Substitutions in a minibinder against a CN hydrolase domain-containing protein

The starting design is a 68-residue minibinder that lays a helix and a strand against its target, a CN hydrolase domain-containing protein from birds (Neognathae). All structures and binding outcomes here are computed; none has been measured.

Target: MAAPPDPSVSPAPSAPPAPLVSPAPPVSPEAAGGLVAVAQVTCTADKEHNWRQCSALVRRAAAAGARLVFLPEAFDFIGDSAQHSLALAEPLHGDTVRRYRRLARECDVWLSLGGFHERGEDWDSTGRIYNCHLLLDSSGALVAAYRKLHLFDAALPGAPALSESSFTNPGRELLPPIDTPVGKVRSPAVPECPRVSPSVPKCPQ

Starting design: SDRELKRIIRMELDILKRAMGRDLDESDEDKARVERIRDDDGNIVAFRISVKGHRMLVLLYDDPDDDQ

Folding the sequences together gives this model.
Amino acid sequence: MAAPPDPSVSPAPSAPPAPLVSPAPPVSPEAAGGLVAVAQVTCTADKEHNWRQCSALVRRAAAAGARLVFLPEAFDFIGDSAQHSLALAEPLHGDTVRRYRRLARECDVWLSLGGFHERGEDWDSTGRIYNCHLLLDSSGALVAAYRKLHLFDAALPGAPALSESSFTNPGRELLPPIDTPVGKVRSPAVPECPRVSPSVPKCPQ
Amino acid sequence: SDRELKRIIRMELDILKRAMGRDLDESDEDKARVERIRDDDGNIVAFRISVKGHRMLVLLYDDPDDDQ
Repeated sequence: MAAPPDPSVSPAPSAPPAPLVSPAPPVSPEAAGGLVAVAQVTCTADKEHNWRQCSALVRRAAAAGARLVFLPEAFDFIGDSAQHSLALAEPLHGDTVRRYRRLARECDVWLSLGGFHERGEDWDSTGRIYNCHLLLDSSGALVAAYRKLHLFDAALPGAPALSESSFTNPGRELLPPIDTPVGKVRSPAVPECPRVSPSVPKCPQ
Repeated sequence: SDRELKRIIRMELDILKRAMGRDLDESDEDKARVERIRDDDGNIVAFRISVKGHRMLVLLYDDPDDDQ
């Protein structure tokens, strides 16, 4: 027998005063739930510099009442070459993610980390990394890690060909949107031109 | 300048459209309310943007290499 309709999906109803017990779905508009912040940063190959800059912005956003802060592609670093990026990459349990998990908890904010250079468990066999969007909740839990399906490979007129796929593996699956205090958040299904990726031209800002 | 501000607003509203699935389009850029947030020296350090009930704070940060 098919399961009954989800009782948490209360129809609006109607004037009737039926005893509606909605499970806590937000019936609010998509904008309800608070302030979203976006950090505009330019990162470098110096991971400590990037950390100081980004963490300062996260702390400012939290002090201003933000519930969710977006950091950009390559917030962790921009390598000078493919080899440099491979050398700097870290696993999800490495120091960079650990620091941001702590930061999220200390600031009581969600963090969307726009593209992390992830050294995956298949590193020893592939020699390649992933471009991974991370979502941290305000307790510091890593609630989503989306390895991007599509990578930036472009041949620009008058410039050398650019190929993220030469050192980065594509992911294999889309993730569903994740509920946050400010609405659902989704990782990009189709990449935009990254504004801060190393080795690629900046998209117009 | 107003042209640069409009570019910033457009880029940042795109996050609301694509990452958060908000129903926004290019005409909504003109409806955005923008408040400039300044430090004690008068420098703009953030924008507070509101459009169609969505609220967003855009944090501008010092380029750490601007004196190099």

The binder's third strand pairs through its backbone with target V36, V38 and Q40, while its first helix covers the hydrophobic patch around target V38 and F70. Each mutant is made from, and compared with, the working design, the best so far. Residues belong to the binder unless marked as the target's.

1. Problem: H54 has no steady target contact, while L57 rests against target L35 and A37 within the strand pairing. Gain, loss or no change from H54K/L57W? Solution: A large predicted loss. The mutant cannot be placed reliably, so its contacts are unknown. Tryptophan may be too bulky here, though H54K could contribute.

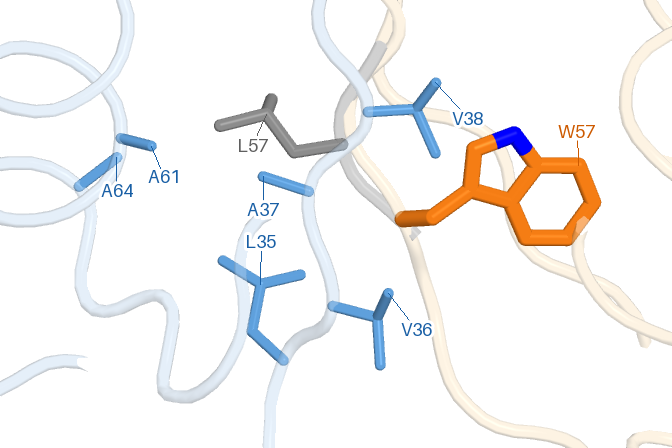
L57W laid onto the earlier pose near target L35, A37 and A64, with the old side chain gray, the new one orange and target residues blue. These views use one predicted model apiece and draw its polar contacts as dashes; the discussion ignores those that don't recur across predictions.

2. Problem: L57 lies against target L35 and A37, and P64 makes no lasting contact. With L57W/P64S, does the binder hold on any differently? Solution: Yes, it is predicted to lose much of its hold. W57 also reaches target A64, but the binder shifts and R18 loses its salt bridge to target E192. S64 stays uninvolved, which suggests that the large ring displaces the binder.

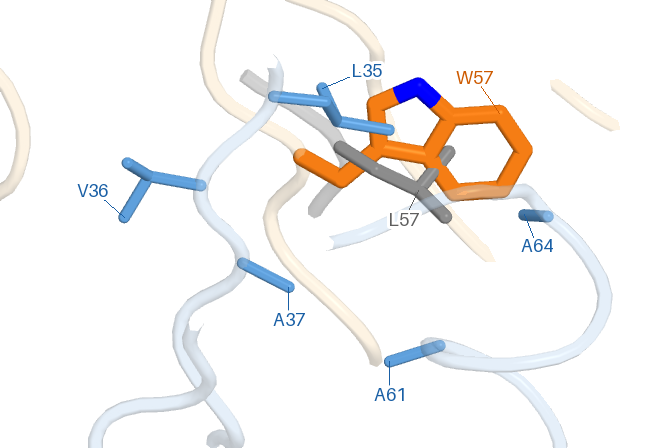
L57W beside target L35, A37 and A64.

3. Problem: L60 leans on target Q40, and its backbone hydrogen-bonds to target R60; L57 touches target L35 and A37. Would L57Y/L60M be expected to raise or lower binding? Solution: Lower it, by a lot. Y57 extends to target A64, M60 loses the hydrogen bond, and the binder moves, again breaking the R18 salt bridge. The resemblance to the previous mutant points toward crowding at 57, without clearing L60M.

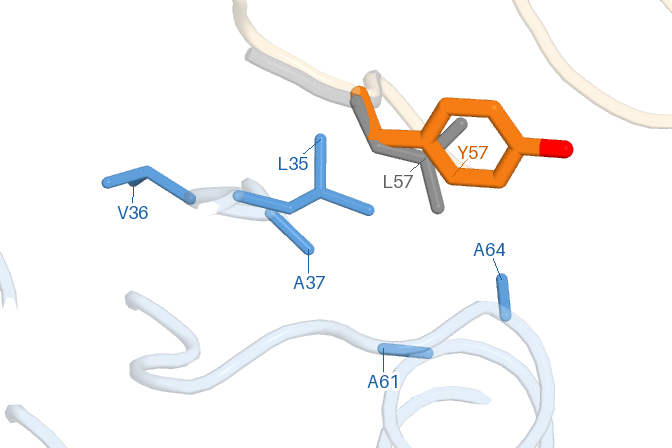
L57Y beside target L35, A37 and A64.

4. Problem: M56 covers target V38, and L60 meets target Q40 and R60. Claim: M56Q/L60A is a better binder. Agree or disagree? Solution: Disagree; it is predicted to bind far worse. Both new side chains only graze the target, the binder shifts, and V45 loses its backbone bond to target R60. Making one side chain polar and shortening the other probably strips hydrophobic cover from the strand pairing.

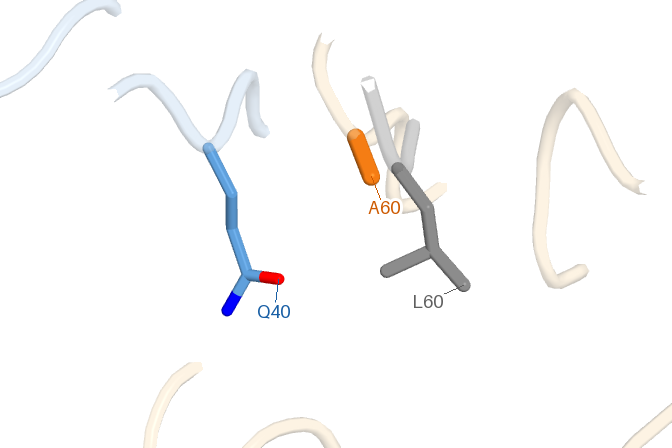
L60A next to target Q40.

5. Problem: A19 touches target F70 and bonds backbone to backbone with target R186; M20 nestles among target V36, F70, V182 and V185. How would the affinity of A19N/M20L compare? Solution: Higher predicted affinity. N19 keeps the old contacts, reaches target P188 and adds a hydrogen bond to the target R186 backbone. L20 retains target V36 and F70, and its backbone also bonds to target R186. The extra bonding plausibly anchors the helix end. Both substitutions enter the working design.

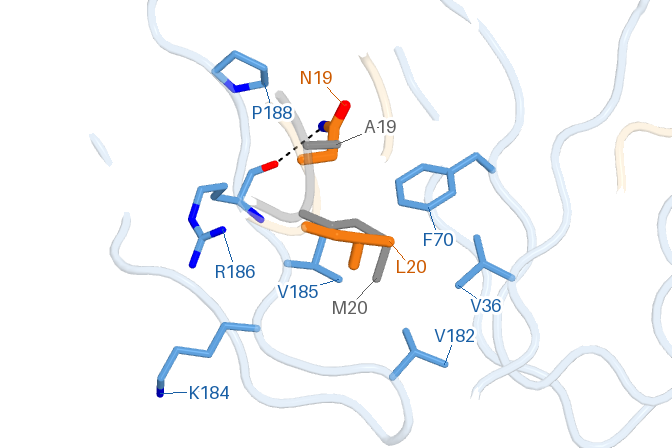
A19N/M20L among target V36, F70, R186 and P188.

6. Problem: G21 just brushes target R186, and D66 has no steady partner. Gain, loss or no change from G21E/D66S? Solution: A predicted loss. E21 forms a salt bridge with target R186, but L20 loses its backbone bond to that residue, and S66 makes no lasting contact. Glycine may allow a turn after the helix that glutamate strains.

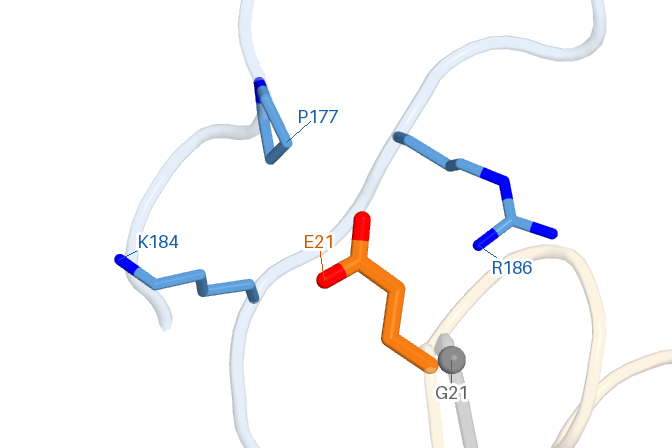
G21E near target K184 and R186.

7. Problem: L20 sits against target V36 and F70, and R22 hydrogen-bonds to the target V182 backbone. Does L20M/R22E hold on any differently? Solution: Yes, its modelled hold weakens. M20 keeps leucine's contacts and regains target V182, while E22 finds no partner. Glutamate cannot donate arginine's hydrogen bond and reverses the charge, but the effect of restoring methionine is not separated out.

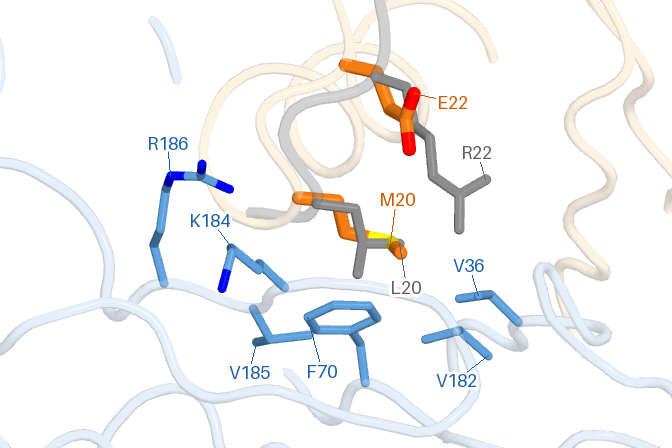
L20M/R22E near target V36, F70 and V182.

8. Problem: R22 reaches the target V182 backbone. Would R22K be expected to raise or lower binding? Solution: Neither; it would likely leave binding unchanged. K22 loses the hydrogen bond, so that bond appears dispensable. The previous loss may instead reflect the negative charge or L20M.

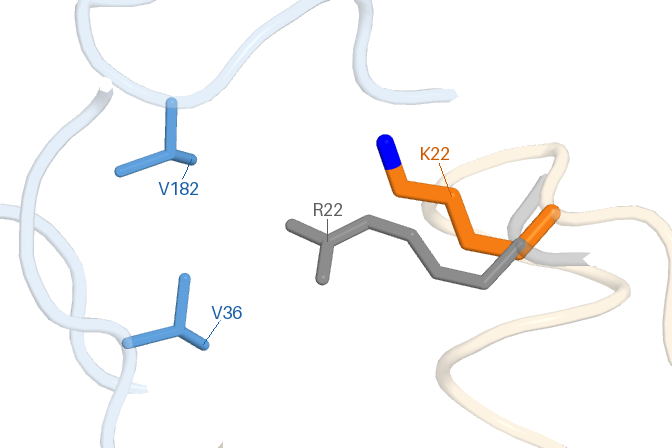
R22K near target V36 and V182.

9. Problem: R18 now touches target P188 and bonds to the target V190 backbone; V45 bonds through its backbone to target R60. Claim: R18Y/V45E is a better binder. Agree or disagree? Solution: Agree, it is predicted to bind better. Y18 only skims target R186 and E192, while E45 adds a salt bridge to target R60. M11 and V58 also settle against target V38. The charge pairing and closer packing may both help, though neither substitution is tested alone. Both join the working design.

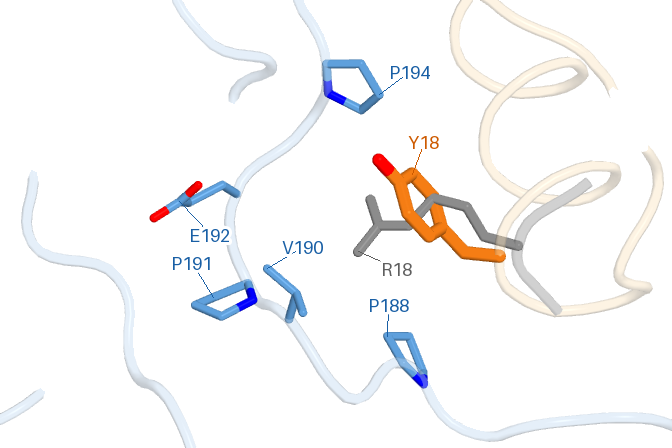
R18Y near target P188, V190 and E192.

10. Problem: L57 contacts target L35 and A37, and L60 contacts target Q40 and R60. How would the affinity of L57F/L60H compare? Solution: Much lower predicted affinity. F57 stretches to target A64, H60 makes only glancing contact, and E45 loses its salt bridge. Every aromatic tried at 57 accompanies a large loss, suggesting limited room, although each comes with another substitution.

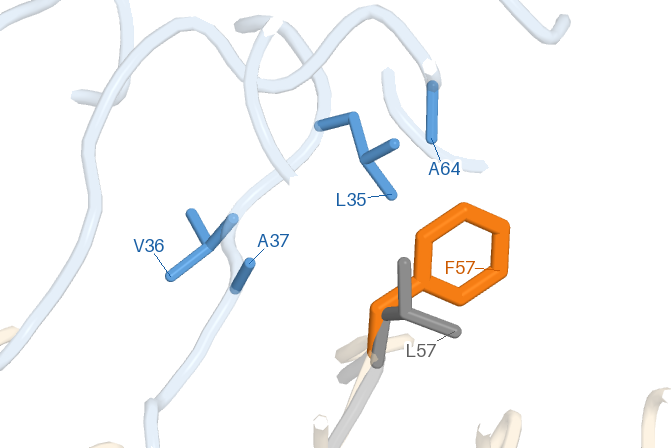
L57F beside target L35, A37 and A64.

11. Problem: Y18 skims target R186 and E192, and E45 pairs with target R60. Gain, loss or no change from Y18D/E45A? Solution: Essentially no predicted change. The binder shifts, D18 meets target P188, and A45 keeps only the backbone bond. Neither the ring nor the salt bridge seems essential, so the earlier gain may owe something to removing R18 or V45.

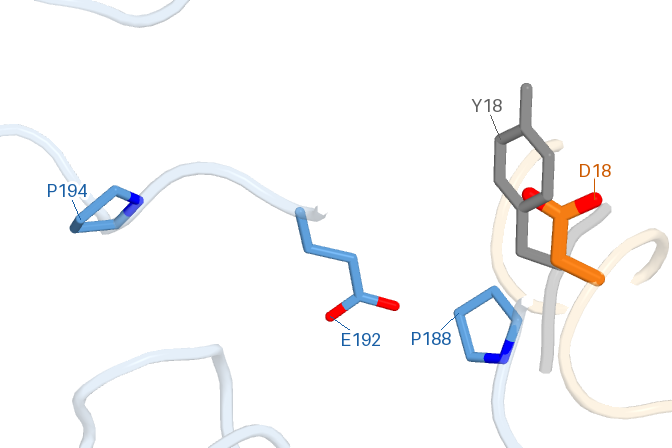
Y18D near target P188 and E192.

12. Problem: L20 touches target F70 and bonds to target R186, while L57 touches target L35 and A37. Does L20Q/L57T hold on any differently? Solution: Yes, its predicted hold falls sharply, and no trustworthy arrangement of the complex emerges. Polar side chains at these two hydrophobic sites probably give up too much nonpolar contact.

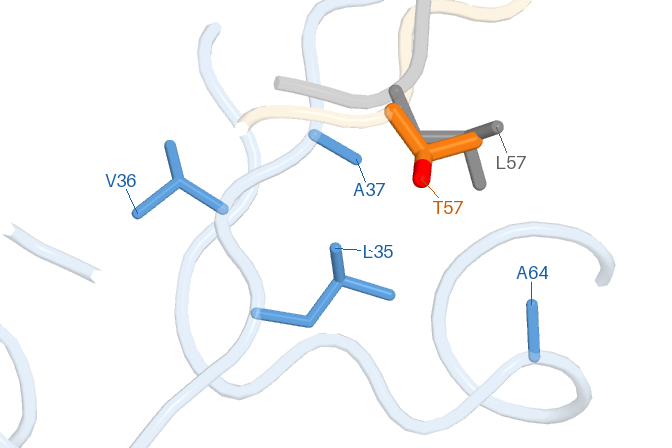
L57T laid onto the earlier pose beside target L35 and A37.

13. Problem: D63, in the loop after the third strand, lightly brushes target H49. Would D63Y be expected to raise or lower binding? Solution: Raise it, most likely. Y63 has no steady target contact, but the binder shifts: Y61 gains a hydrogen bond to the target Q53 backbone, and L60 loses its bond to target R60. The benefit seems indirect, and the contacts do not clearly explain it. D63Y joins the working design.

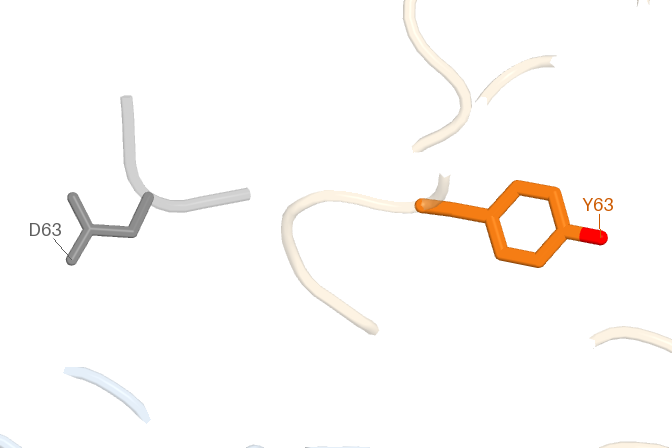
D63Y, with the old binder laid onto the new pose and no target residue close enough to draw.

14. Problem: L59 pairs with the target strand and fits against target L57, R60 and A61; Y61 touches target Q53 and L57 and bonds to the former's backbone. Claim: L59M/Y61T is a better binder. Agree or disagree? Solution: Disagree; it is predicted to bind worse. M59 keeps leucine's contacts, T61 loses the hydrogen bond, and the shifted binder draws M11 and V58 away from target V38. Looser packing may be responsible.

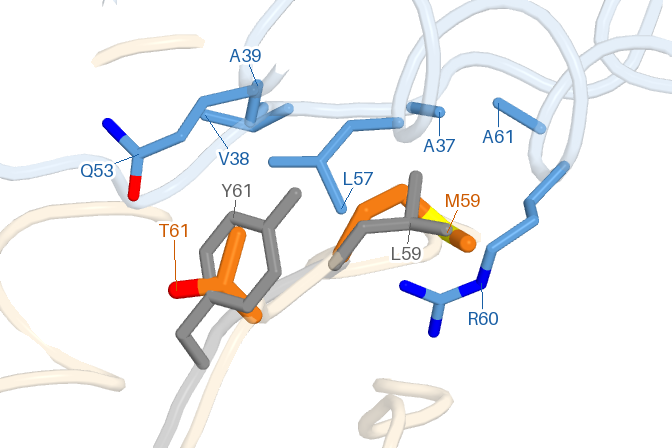
L59M/Y61T, with the old binder laid onto the new pose, near target Q53, L57 and R60.

15. Problem: M56 now covers target V36 and V38. How would the affinity of M56L compare? Solution: Lower predicted affinity. L56 touches the same residues, but the binder moves, V58 leaves target V38, and Y61 loses its hydrogen bond. Flexible, unbranched methionine probably fits this surface better than branched leucine.

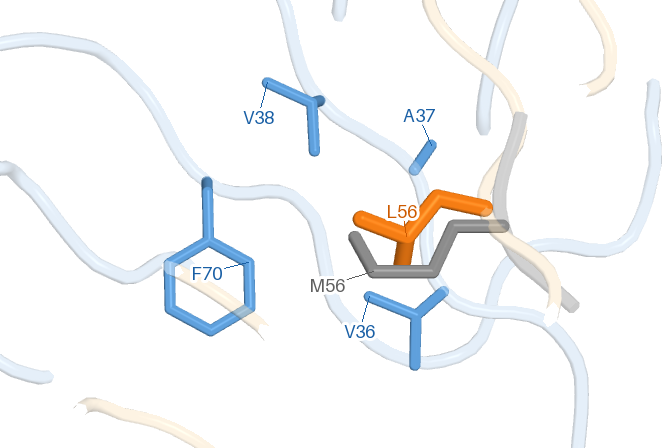
M56L against target V36, V38 and F70.

16. Problem: E45 forms a salt bridge with target R60, and Y61 engages target Q53 and L57. Gain, loss or no change from E45D/Y61I? Solution: No real predicted change. D45 preserves the salt bridge, I61 keeps the packing without the hydrogen bond, and L60 regains its backbone bond to target R60. Hydrophobic contact at 61 may matter more than tyrosine's hydroxyl.

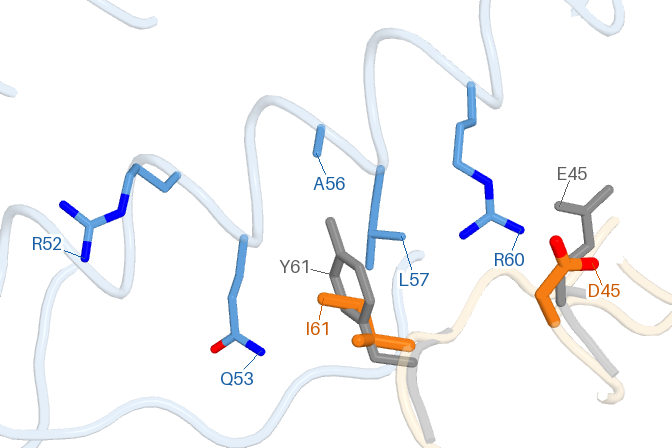
E45D/Y61I near target Q53, L57 and R60.

17. Problem: I15 lies across target V38 and F70, and V58 also touches target V38. Does I15M/V58K hold on any differently? Solution: Yes, it is predicted to hold far less well. M15 keeps only target F70, K58 hydrogen-bonds to target Q40, and the binder shifts, taking M11 off target V38 too. The new polar bond apparently cannot repay uncovering that valine.

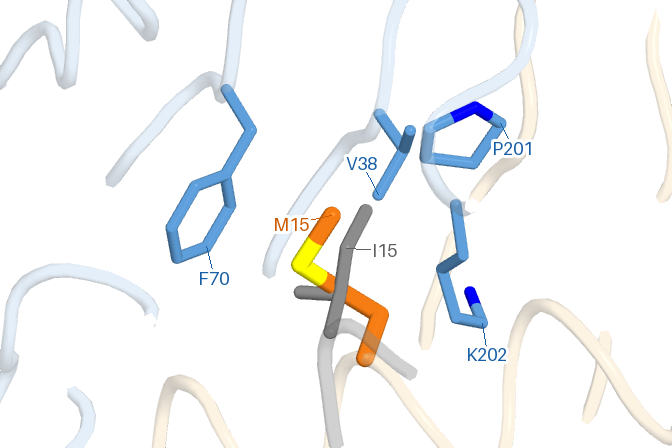
I15M near target V38 and F70.

18. Problem: L60 rests against target Q40. Would L60Q be expected to raise or lower binding? Solution: Lower it, most likely. Q60 hydrogen-bonds to target Q40 and, through its backbone, to target R60. However, E45 loses its salt bridge and L59 parts from target L57. Leucine probably supports the surrounding packing better than glutamine does.

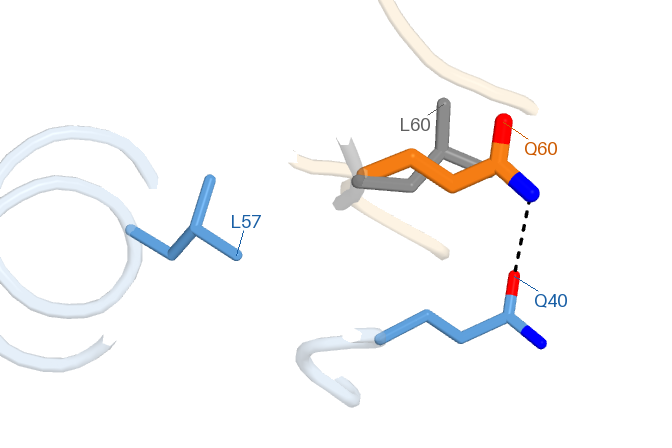
L60Q near target Q40 and L57.

The best design overall is mutant 13, which carries R18Y/A19N/M20L/V45E/D63Y. It is predicted to bind far better than the starting design, with a confidently modelled interface.

Final design: SDRELKRIIRMELDILKYNLGRDLDESDEDKARVERIRDDDGNIEAFRISVKGHRMLVLLYDYPDDDQ

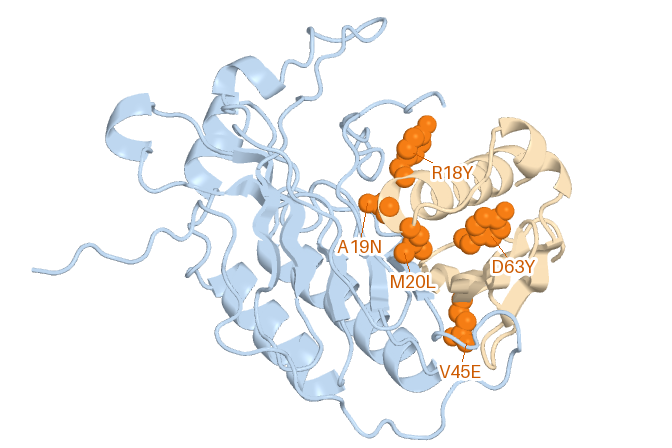
The final complex, with the target pale blue, the binder pale orange and side chains that differ from the start as orange spheres.

The predictions favor a binder that pairs L57 and L59 with the backbone of target V36, V38 and Q40 and surrounds that pairing with well-fitted hydrophobic side chains. M11, I15, M56 and V58 cover target V38, while L59 and tyrosine or isoleucine at 61 meet the target helix. Methionine is preferred to leucine at 56, and leucine to glutamine at 60. At the binder's helix end, N19 with L20 suits target F70 and R186, and tyrosine does better than aspartate at 63. Positions 18 and 45 appear more tolerant, and 22 accepts arginine or lysine.

The predictions disfavor aromatic rings at 57, polar or charged replacements at 20 and 56 through 58, and glutamate at 21 or 22, though all of that evidence comes from paired substitutions. A new hydrogen bond or salt bridge is no assurance of better predicted binding when it disturbs the contacts around it.